The starting design is a 72-residue, three-helix minibinder directed at a Bet v I/major latex protein domain-containing protein from the Proteaceae. All structures and changes in binding described here come from computation, not experiment.

Target sequence: MLFTLTPGKGTVALEVSYHFLALAKHGVTSISNELSCPIPPARIFKAAVLDAHNLLPKILPDKIKSIEVQGSGGAGSIKQINLAEDGPFAFIKHRIEELDEANFTVKFSLIEGAVIGEKIEKVVNIVQFVASADGGSIIKVTSEFYTMGEDELQMGKEMATGTFKMVEGYLLENPTAYA

Starting binder sequence: SLSPKEVEEIIRYHAFLQEQFGAPDLMDELEDFLEELMEIREEEGMSDEEFAEFAFESFQEFLEEYQASQQQ

A model of the two together, with the target as the first chain:
Amino acid sequence: MLFTLTPGKGTVALEVSYHFLALAKHGVTSISNELSCPIPPARIFKAAVLDAHNLLPKILPDKIKSIEVQGSGGAGSIKQINLAEDGPFAFIKHRIEELDEANFTVKFSLIEGAVIGEKIEKVVNIVQFVASADGGSIIKVTSEFYTMGEDELQMGKEMATGTFKMVEGYLLENPTAYA
Amino acid sequence: SLSPKEVEEIIRYHAFLQEQFGAPDLMDELEDFLEELMEIREEEGMSDEEFAEFAFESFQEFLEEYQASQQQ
């Protein structure tokens, strides 16, 4: 459910919607889709993720003016995508949260631009390229939209929980780290 | 609840990601879809909450139809 109204106590719709947002993770709006591509995962991951900042402005000049990278391009890097003037957004700023080349997966957050504003603080995106039976790829795209709660403490708890789960994932995949 | 403008921006952002990762011309096809959504909202007199639910459900169907059309 992209964003869900779940009745808590049978209150009026507005009050129920307000409590739902304050309860947080159950109401996080999520959009997912899968695309098919005839290009193998390693090739499309290199082009569309690793070299995106050079390639995308060249092949999509009517939509992407430039991509500026701060950092190595790996986890922690900031990518600013400057869009064409007639597009829906002036720019998009992403932070790379995780770059898993072995599994052709990238996790990145929208931190500024586009939908970021008064109600939506953060969007977390996960894109994975999976080999398909016909030799190409299935591209799995998931976006989770995090709304501003009126309960800042609850939102802080959700961010902390997400951080601990990412740390847990890293340590599980890197059993010798910090041993 | 999300306003109709915020719903539209969420849809546009997700469609942009899809296009960036290999969905050709998805944003161009999206324009007619969004226009139809807004027309239905006005005609049916939907509340913001009703519209958001309808729009995201419709967008998922739109993406499924788009993907099916790419597999001719």
């Amino acid at each position: 459910m992209l964003f869900t109204l779940t009745p808590g106590k049978g209150t009026v719709a507005l009050e129920v919607s307000y409590h739902f947002l304050a309860l947080a993770k159950h109401g996080v709006t999520s959009i997912s889709n899968e695309l098919s591509c005839p290009i193998p995962p390693a090739r499309i991951f290199k082009a569309a993720v690793l070299d995106a900042h050079n390639l995308l402005p060249k092949i999509l000049p009517d939509k992407i003016k430039s991509i500026e990278v701060q950092g190595s391009g790996g986890a922690g890097s900031i990518k600013q995508i400057n869009l064409a003037e007639d597009g829906p957004f002036a720019f998009i700023k992403h932070r790379i949260e995780e770059l898993d080349e072995a599994n052709f997966t990238v996790k990145f957050s929208l931190i500024e631009g586009a939908v970021i504003g008064e109600k939506i603080e953060k969007v977390v995106n996960i894109v994975q390229f999976v080999a398909s039976a016909d030799g190409g790829s299935i591209i799995k795209v998931t976006s989770e939209f995090y709304t501003m709660g009126e309960d800042e403490l609850q939102m802080g708890k959700e961010m902390a929980t997400g951080t601990f789960k990412m740390v847990e994932g890293y340590l599980l995949e890197n059993p010798t780290a910090y041993a | 609840s999300l306003s109709p403008k915020e719903v539209e921006e969420i849809i546009r952002y997700h469609a942009f990601l899809q296009e960036q990762f290999g969905a050709p011309d998805l944003m161009d096809e999206l324009e007619d879809f969004l226009e139809e959504l807004m027309e239905i909202r006005e005609e049916e007199g939907m509340s913001d909450e009703e519209f958001a639910e309808f729009a995201f459900e419709s967008f998922q169907e739109f993406l499924e139809e788009y993907q099916a059309s790419q597999q001719q």

The binder's first helix lies across the target's strands and neighbouring loops. Binder Y13 sits among target F89, I92, L110, V123 and F145 and hydrogen-bonds to H94 and N125. Binder H14 and Q18 face the strands carrying target I31, N33, L35 and V141, while binder L17 and F21 reach target F108. Binder E6 and E19 form salt bridges with target K119 and K63, respectively, and the third helix runs along target T29 to E34.

Each variant is built from the best design so far, called the reference, and compared with it.

## Variant 1: Y13→I/D28→W

It would seem from the prediction that Y13→I/D28→W leaves affinity for the target far lower. No reliable bound arrangement emerges, so only the old contacts offer clues. Binder D28, in the second helix, merely grazes target K63, whereas Y13 fills a hydrophobic site and bonds to target H94 and N125. Isoleucine has neither the reach nor the hydroxyl to do this, making it the likelier cause, although the tryptophan may contribute. Both edits are discarded.

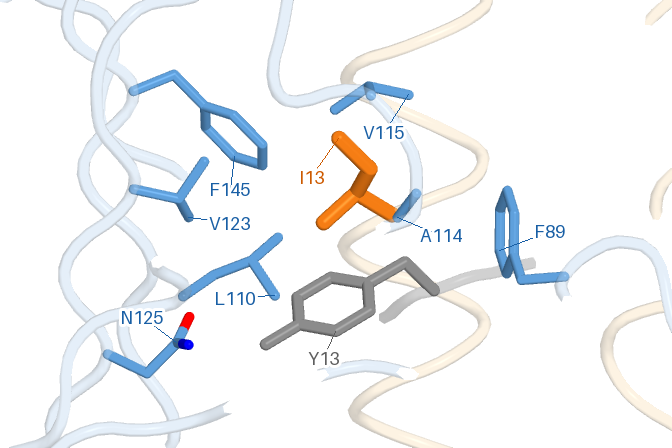
Y13→I, with the old side chain gray, the new one orange, and target residues including F89, L110, N125 and F145 blue. Each close-up shows one of several predicted models, with close polar atoms joined by dashes; the description keeps to bonds found in a majority of the models.

## Variant 2: Q18→L

The Q18→L variant is predicted to associate more readily than the reference. Leucine touches the same target residues as glutamine: N33, L35 and V141. The last two are aliphatic, so a nonpolar side chain probably suits them better than an amide. Binder H14 and Q60 also gain hydrogen bonds to target N33, while Y13 loses touch with target F89. This variant becomes the reference.

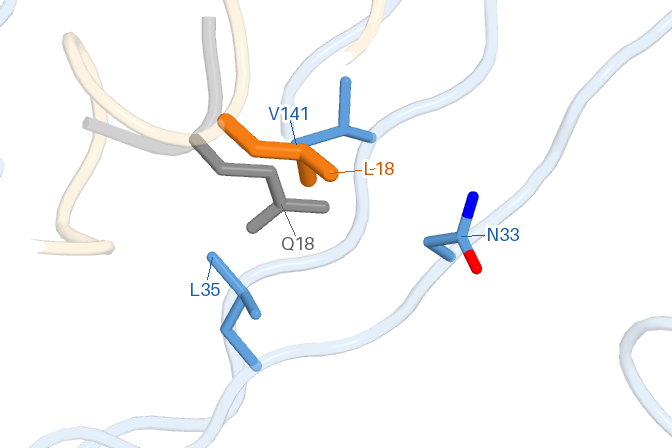
Q18→L beside target N33, L35 and V141.

## Variant 3: E9→R

The E9→R variant roughly keeps its predicted affinity. Early in the first helix, glutamate rests against target V115; arginine instead lies on F89 and hydrogen-bonds to the backbone of A114. Binder Y13 picks up contacts as well, yet no net benefit follows, which suggests that this position tolerates either charge. E9 stays.

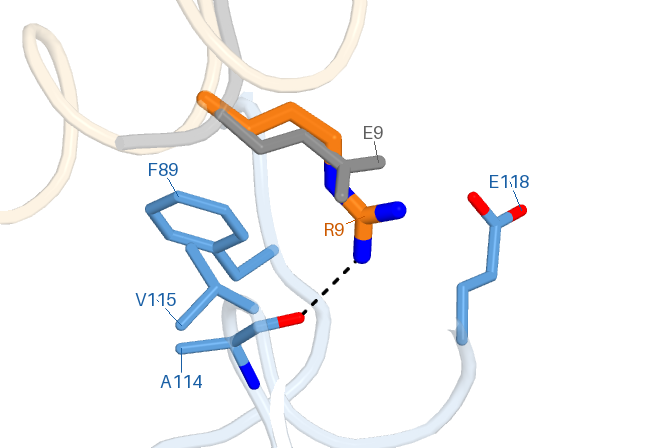
E9→R near target F89, A114, V115 and E118.

## Variant 4: F16→A/Q71→I

When you put F16→A/Q71→I into the binder, computed affinity holds about level. Alanine gives up the phenyl ring's contacts with target I64, I81, L83 and I92, and position 71, near the binder's end, has no lasting contact in either form. Unless the edits offset each other, the ring contributes less than its hydrophobic surroundings suggest. Neither edit is kept.

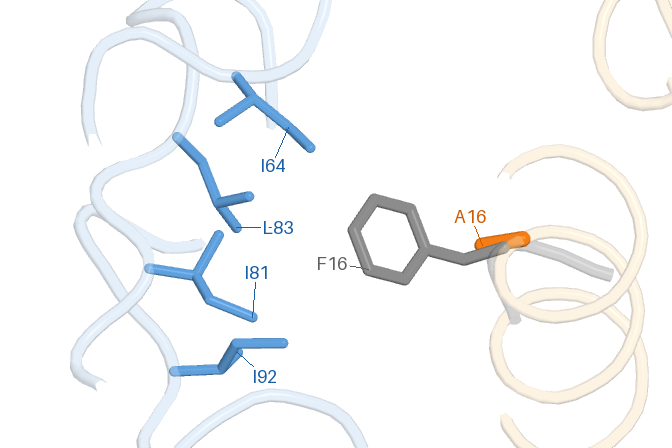
F16→A with target I64, I81, L83 and I92.

## Variant 5: H14→Y

H14→Y appears to leave predicted affinity higher. Histidine touches target I31 and V141 and hydrogen-bonds to N33 and S143. Tyrosine lies against all of these, keeps a bond to N33 and adds bonds to the backbone of N33 and V141. Its longer reach plausibly lets the hydroxyl engage the strands while the ring covers nonpolar surface. The binder shifts, and its L18 loses contact with target N33. Y14 is carried forward.

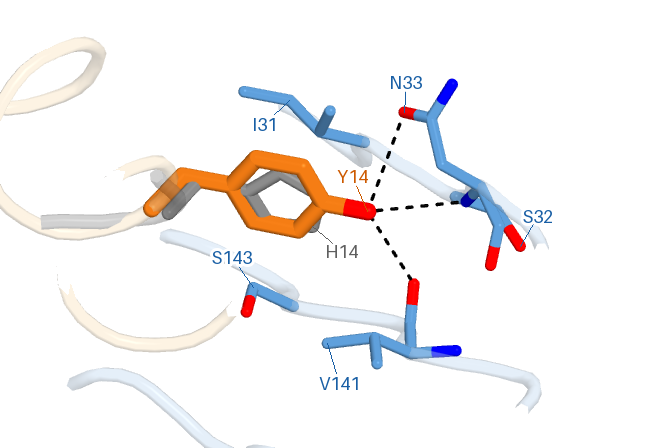
H14→Y among target I31, S32, N33, V141 and S143.

## Variant 6: E6→L/F16→L

In the model, the E6→L/F16→L variant associates more readily than the reference. Binder L6 trades the salt bridge to target K119 for contact with V115, K119 and I120, a loop patch whose aliphatic surface could suit leucine. Binder L16 retains only target L83 from the ring's former neighbours, and binder D28 gains a salt bridge to target K63. The credit cannot be divided between the edits, and both enter the reference.

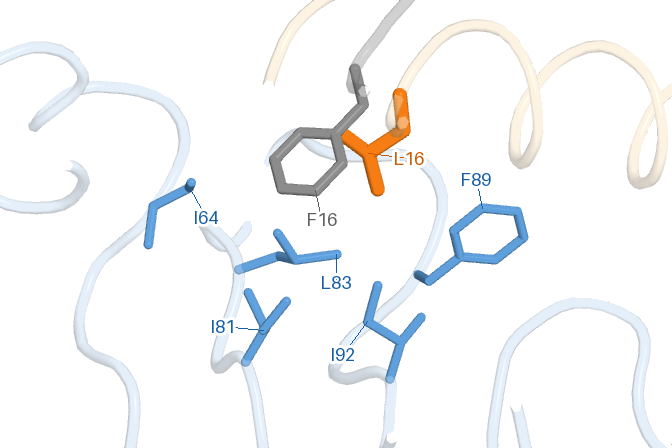
F16→L with target I64, I81, L83, F89 and I92.

## Variant 7: E57→A

The E57→A variant keeps about the same modelled affinity. This third-helix glutamate touches target V12 and S17, and alanine has no stable partner. Binder F56 and L63 meanwhile gain contact with target I31 and N33, respectively. The glutamate's contacts seem dispensable or easily compensated, and the reference is unchanged.

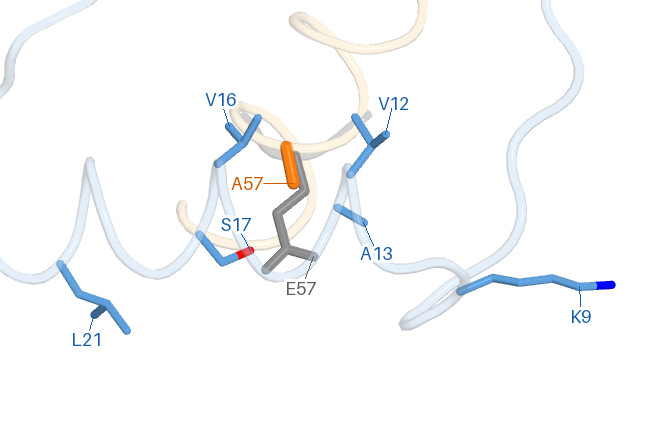
E57→A near target V12, V16 and S17.

## Variant 8: L6→E/Y14→H

When you put L6→E/Y14→H into the binder, predicted affinity falls sharply. Both edits restore starting residues. Binder E6 recovers its salt bridge with target K119 but leaves V115 and I120. Binder H14 bonds to target N33 and S143 but lacks tyrosine's backbone bonds. The result agrees with variants 5 and 6 without showing each reversal's share. L6 and Y14 remain.

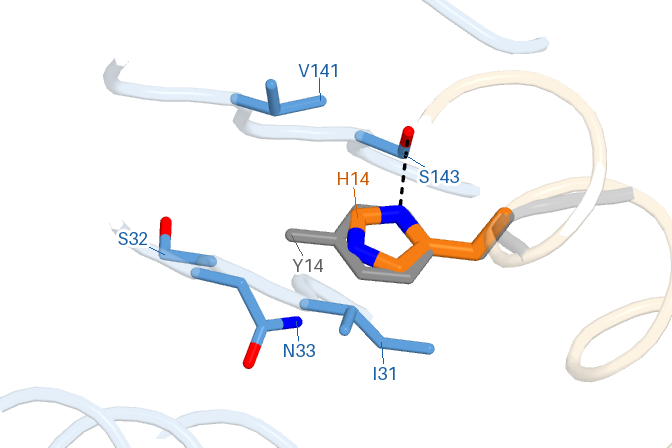
Y14→H among target I31, N33, V141 and S143.

## Variant 9: Y14→W

It would seem that Y14→W leaves computed affinity far lower. Tryptophan covers the same strand surface, adds target S32 and hydrogen-bonds to S143, but the bonds to N33 and to the V141 backbone disappear. Binder Y13 also loses target F145, and binder Q67 its bond to the backbone of target E34. A larger ring apparently cannot replace a well-placed hydroxyl, and may disturb its neighbours. The edit is dropped.

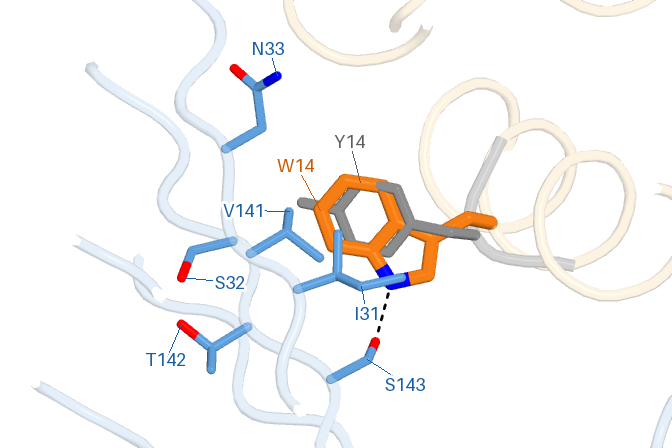
Y14→W against target I31, S32, N33, V141 and S143.

## Variant 10: Y14→Q

The Y14→Q variant is expected to associate less readily than the reference. Glutamine bonds to target S143 and touches F145, abandoning I31, N33 and V141. Like histidine and tryptophan, it misses the backbone bonds that seem to distinguish tyrosine. The contacts do not clearly explain why it costs less than tryptophan. Y14 is retained.

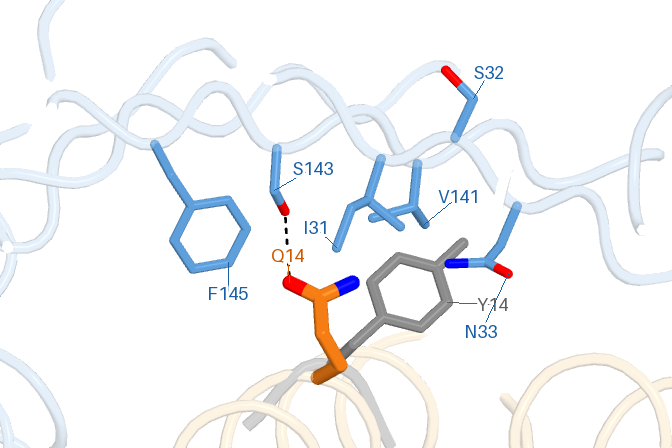
Y14→Q with target I31, N33, V141, S143 and F145.

## Variant 11: L6→F/L18→I

The L6→F/L18→I variant loses much of its predicted affinity. Binder F6 touches only target K119, giving up V115 and I120. Binder I18 keeps target L35 and V141, although its β-branched side chain is less favourable in a helix. The salt bridge from binder D28 to target K63 also disappears. Either edit could be responsible, but hydrophobicity alone evidently does not suffice. Both leucines stay.

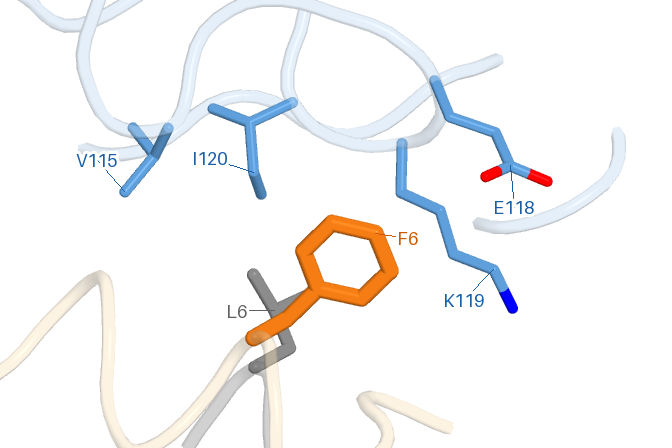
L6→F beside target V115, E118, K119 and I120.

## Variant 12: L6→E/Q60→E

When you put L6→E/Q60→E into the binder, modelled affinity falls. Binder E6 again loses target V115 and I120, this time without forming a salt bridge to K119. In the third helix, E60 still touches target V16 but lacks glutamine's hydrogen bond to N33, which binder Q67 now engages. Either loss could matter, and neither edit is kept.

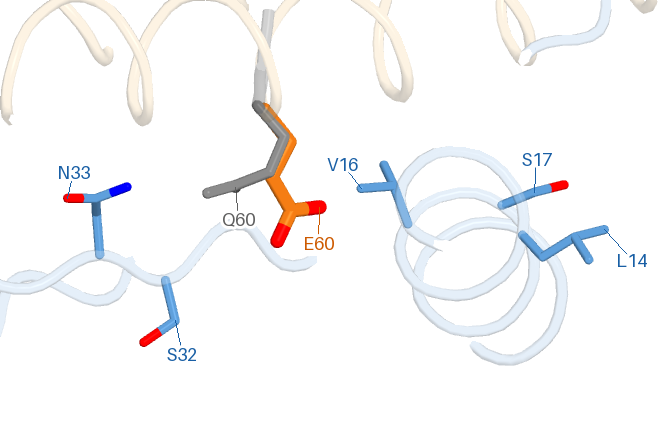
Q60→E near target V16, S17, S32 and N33.

## Variant 13: E9→I/E57→Y

E9→I/E57→Y appears to leave predicted affinity lower. Binder I9 adds target A114 and V115 to its contact with F89, while position 57 moves from target V12 and S17 to T163 and M166. The binder shifts, and its Y13 loses target F145. The new contacts may come at the expense of the central fit, though neither edit is isolated. The reference stands.

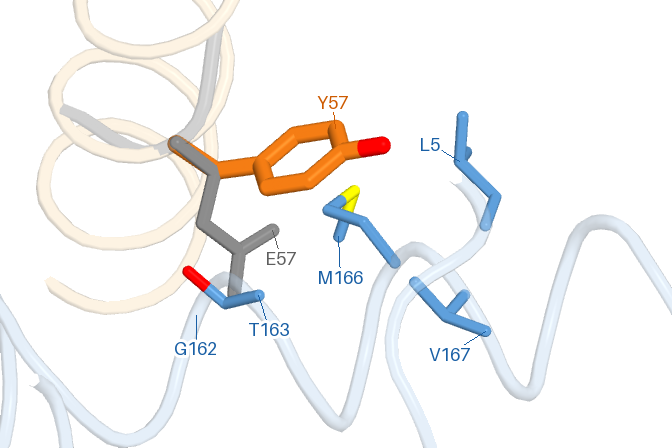
E57→Y near target T163, M166 and V167, with the old binder laid onto the new pose.

## Variant 14: F54→I/E57→K

The F54→I/E57→K variant is predicted to associate about as readily as the reference. Binder I54 loses the ring's contact with target T6 and P7, and binder K57 leaves target V12 and S17 and only brushes P7. As in variant 7, contacts between the third helix and the start of the target chain seem to matter little. Neither edit is adopted.

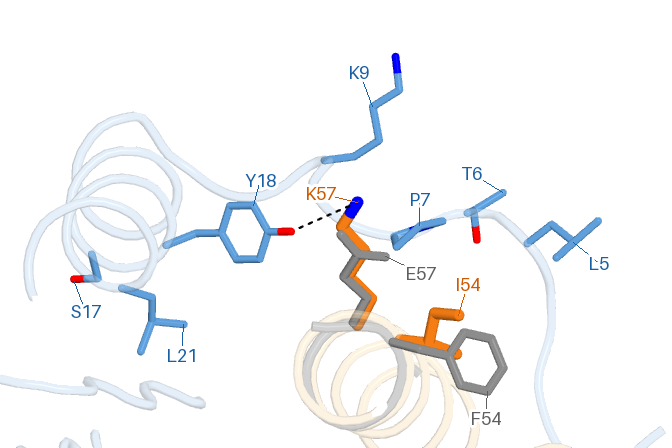
E57→K and F54→I near target T6, P7 and S17.

## Variant 15: I10→M/Q20→T

The I10→M/Q20→T variant gains predicted affinity. Binder M10 keeps target F145 and exchanges I120 for T29, perhaps because its flexible, unbranched chain can reach along the strands. Binder T20 touches target L56, as glutamine does. Elsewhere, binder M27 meets target K63, and binder F56 settles onto target T29 and I31 while leaving F20. The individual contributions are unresolved, and both edits are kept.

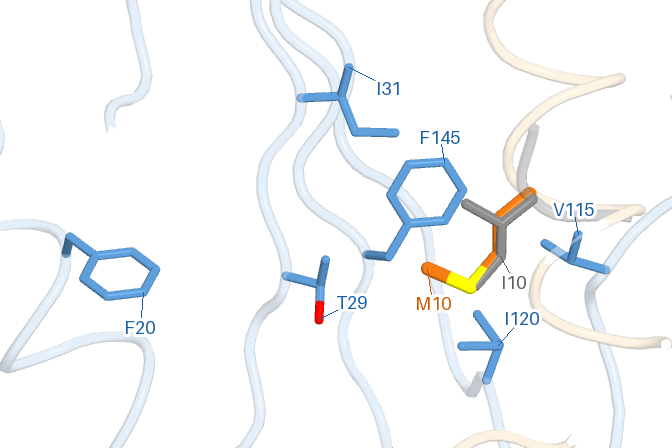
I10→M with target T29, I31, I120 and F145.

## What the target asks of a binder

Variant 15 is the best design overall, with a confidently modelled interface and far higher predicted affinity than the start. It carries E6→L/I10→M/H14→Y/F16→L/Q18→L/Q20→T, all in the first helix.

Final binder sequence: SLSPKLVEEMIRYYALLLETFGAPDLMDELEDFLEELMEIREEEGMSDEEFAEFAFESFQEFLEEYQASQQQ

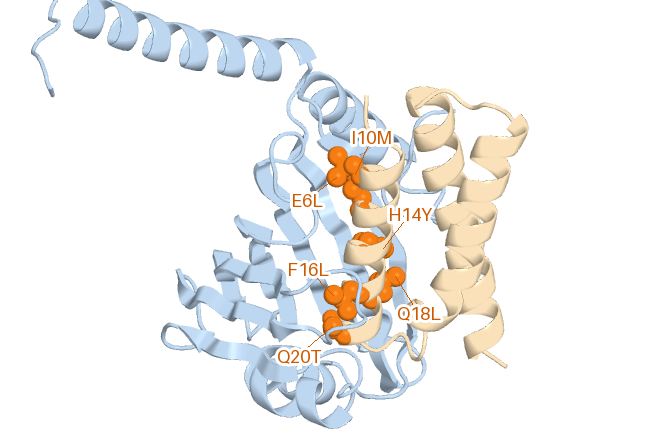
The final complex, with the target pale blue, the binder pale orange, and side chains that differ from the start as orange spheres.

The predictions favor a helix that combines nonpolar packing with precisely placed hydroxyls. The clearest preferences are tyrosine at binder position 14, bonding to the backbone of target N33 and V141, and leucine at 18, against target L35 and V141. Paired edits also support Y13, reaching target H94 and N125, and L6, on target V115 and I120. M10, L16 and T20 belong to favoured combinations, although position 16 appears not to need a ring. Binder L17 and F21 cover the hydrophobic site around target F108 but remain untested.

The predictions tolerate arginine at binder position 9 and alanine or lysine at 57. They argue against histidine, tryptophan or glutamine at 14 and, less directly, against isoleucine at 13 or 18 and glutamate or phenylalanine at 6. Extra bulk and peripheral contacts are best avoided where they would disturb the fit of the two tyrosines.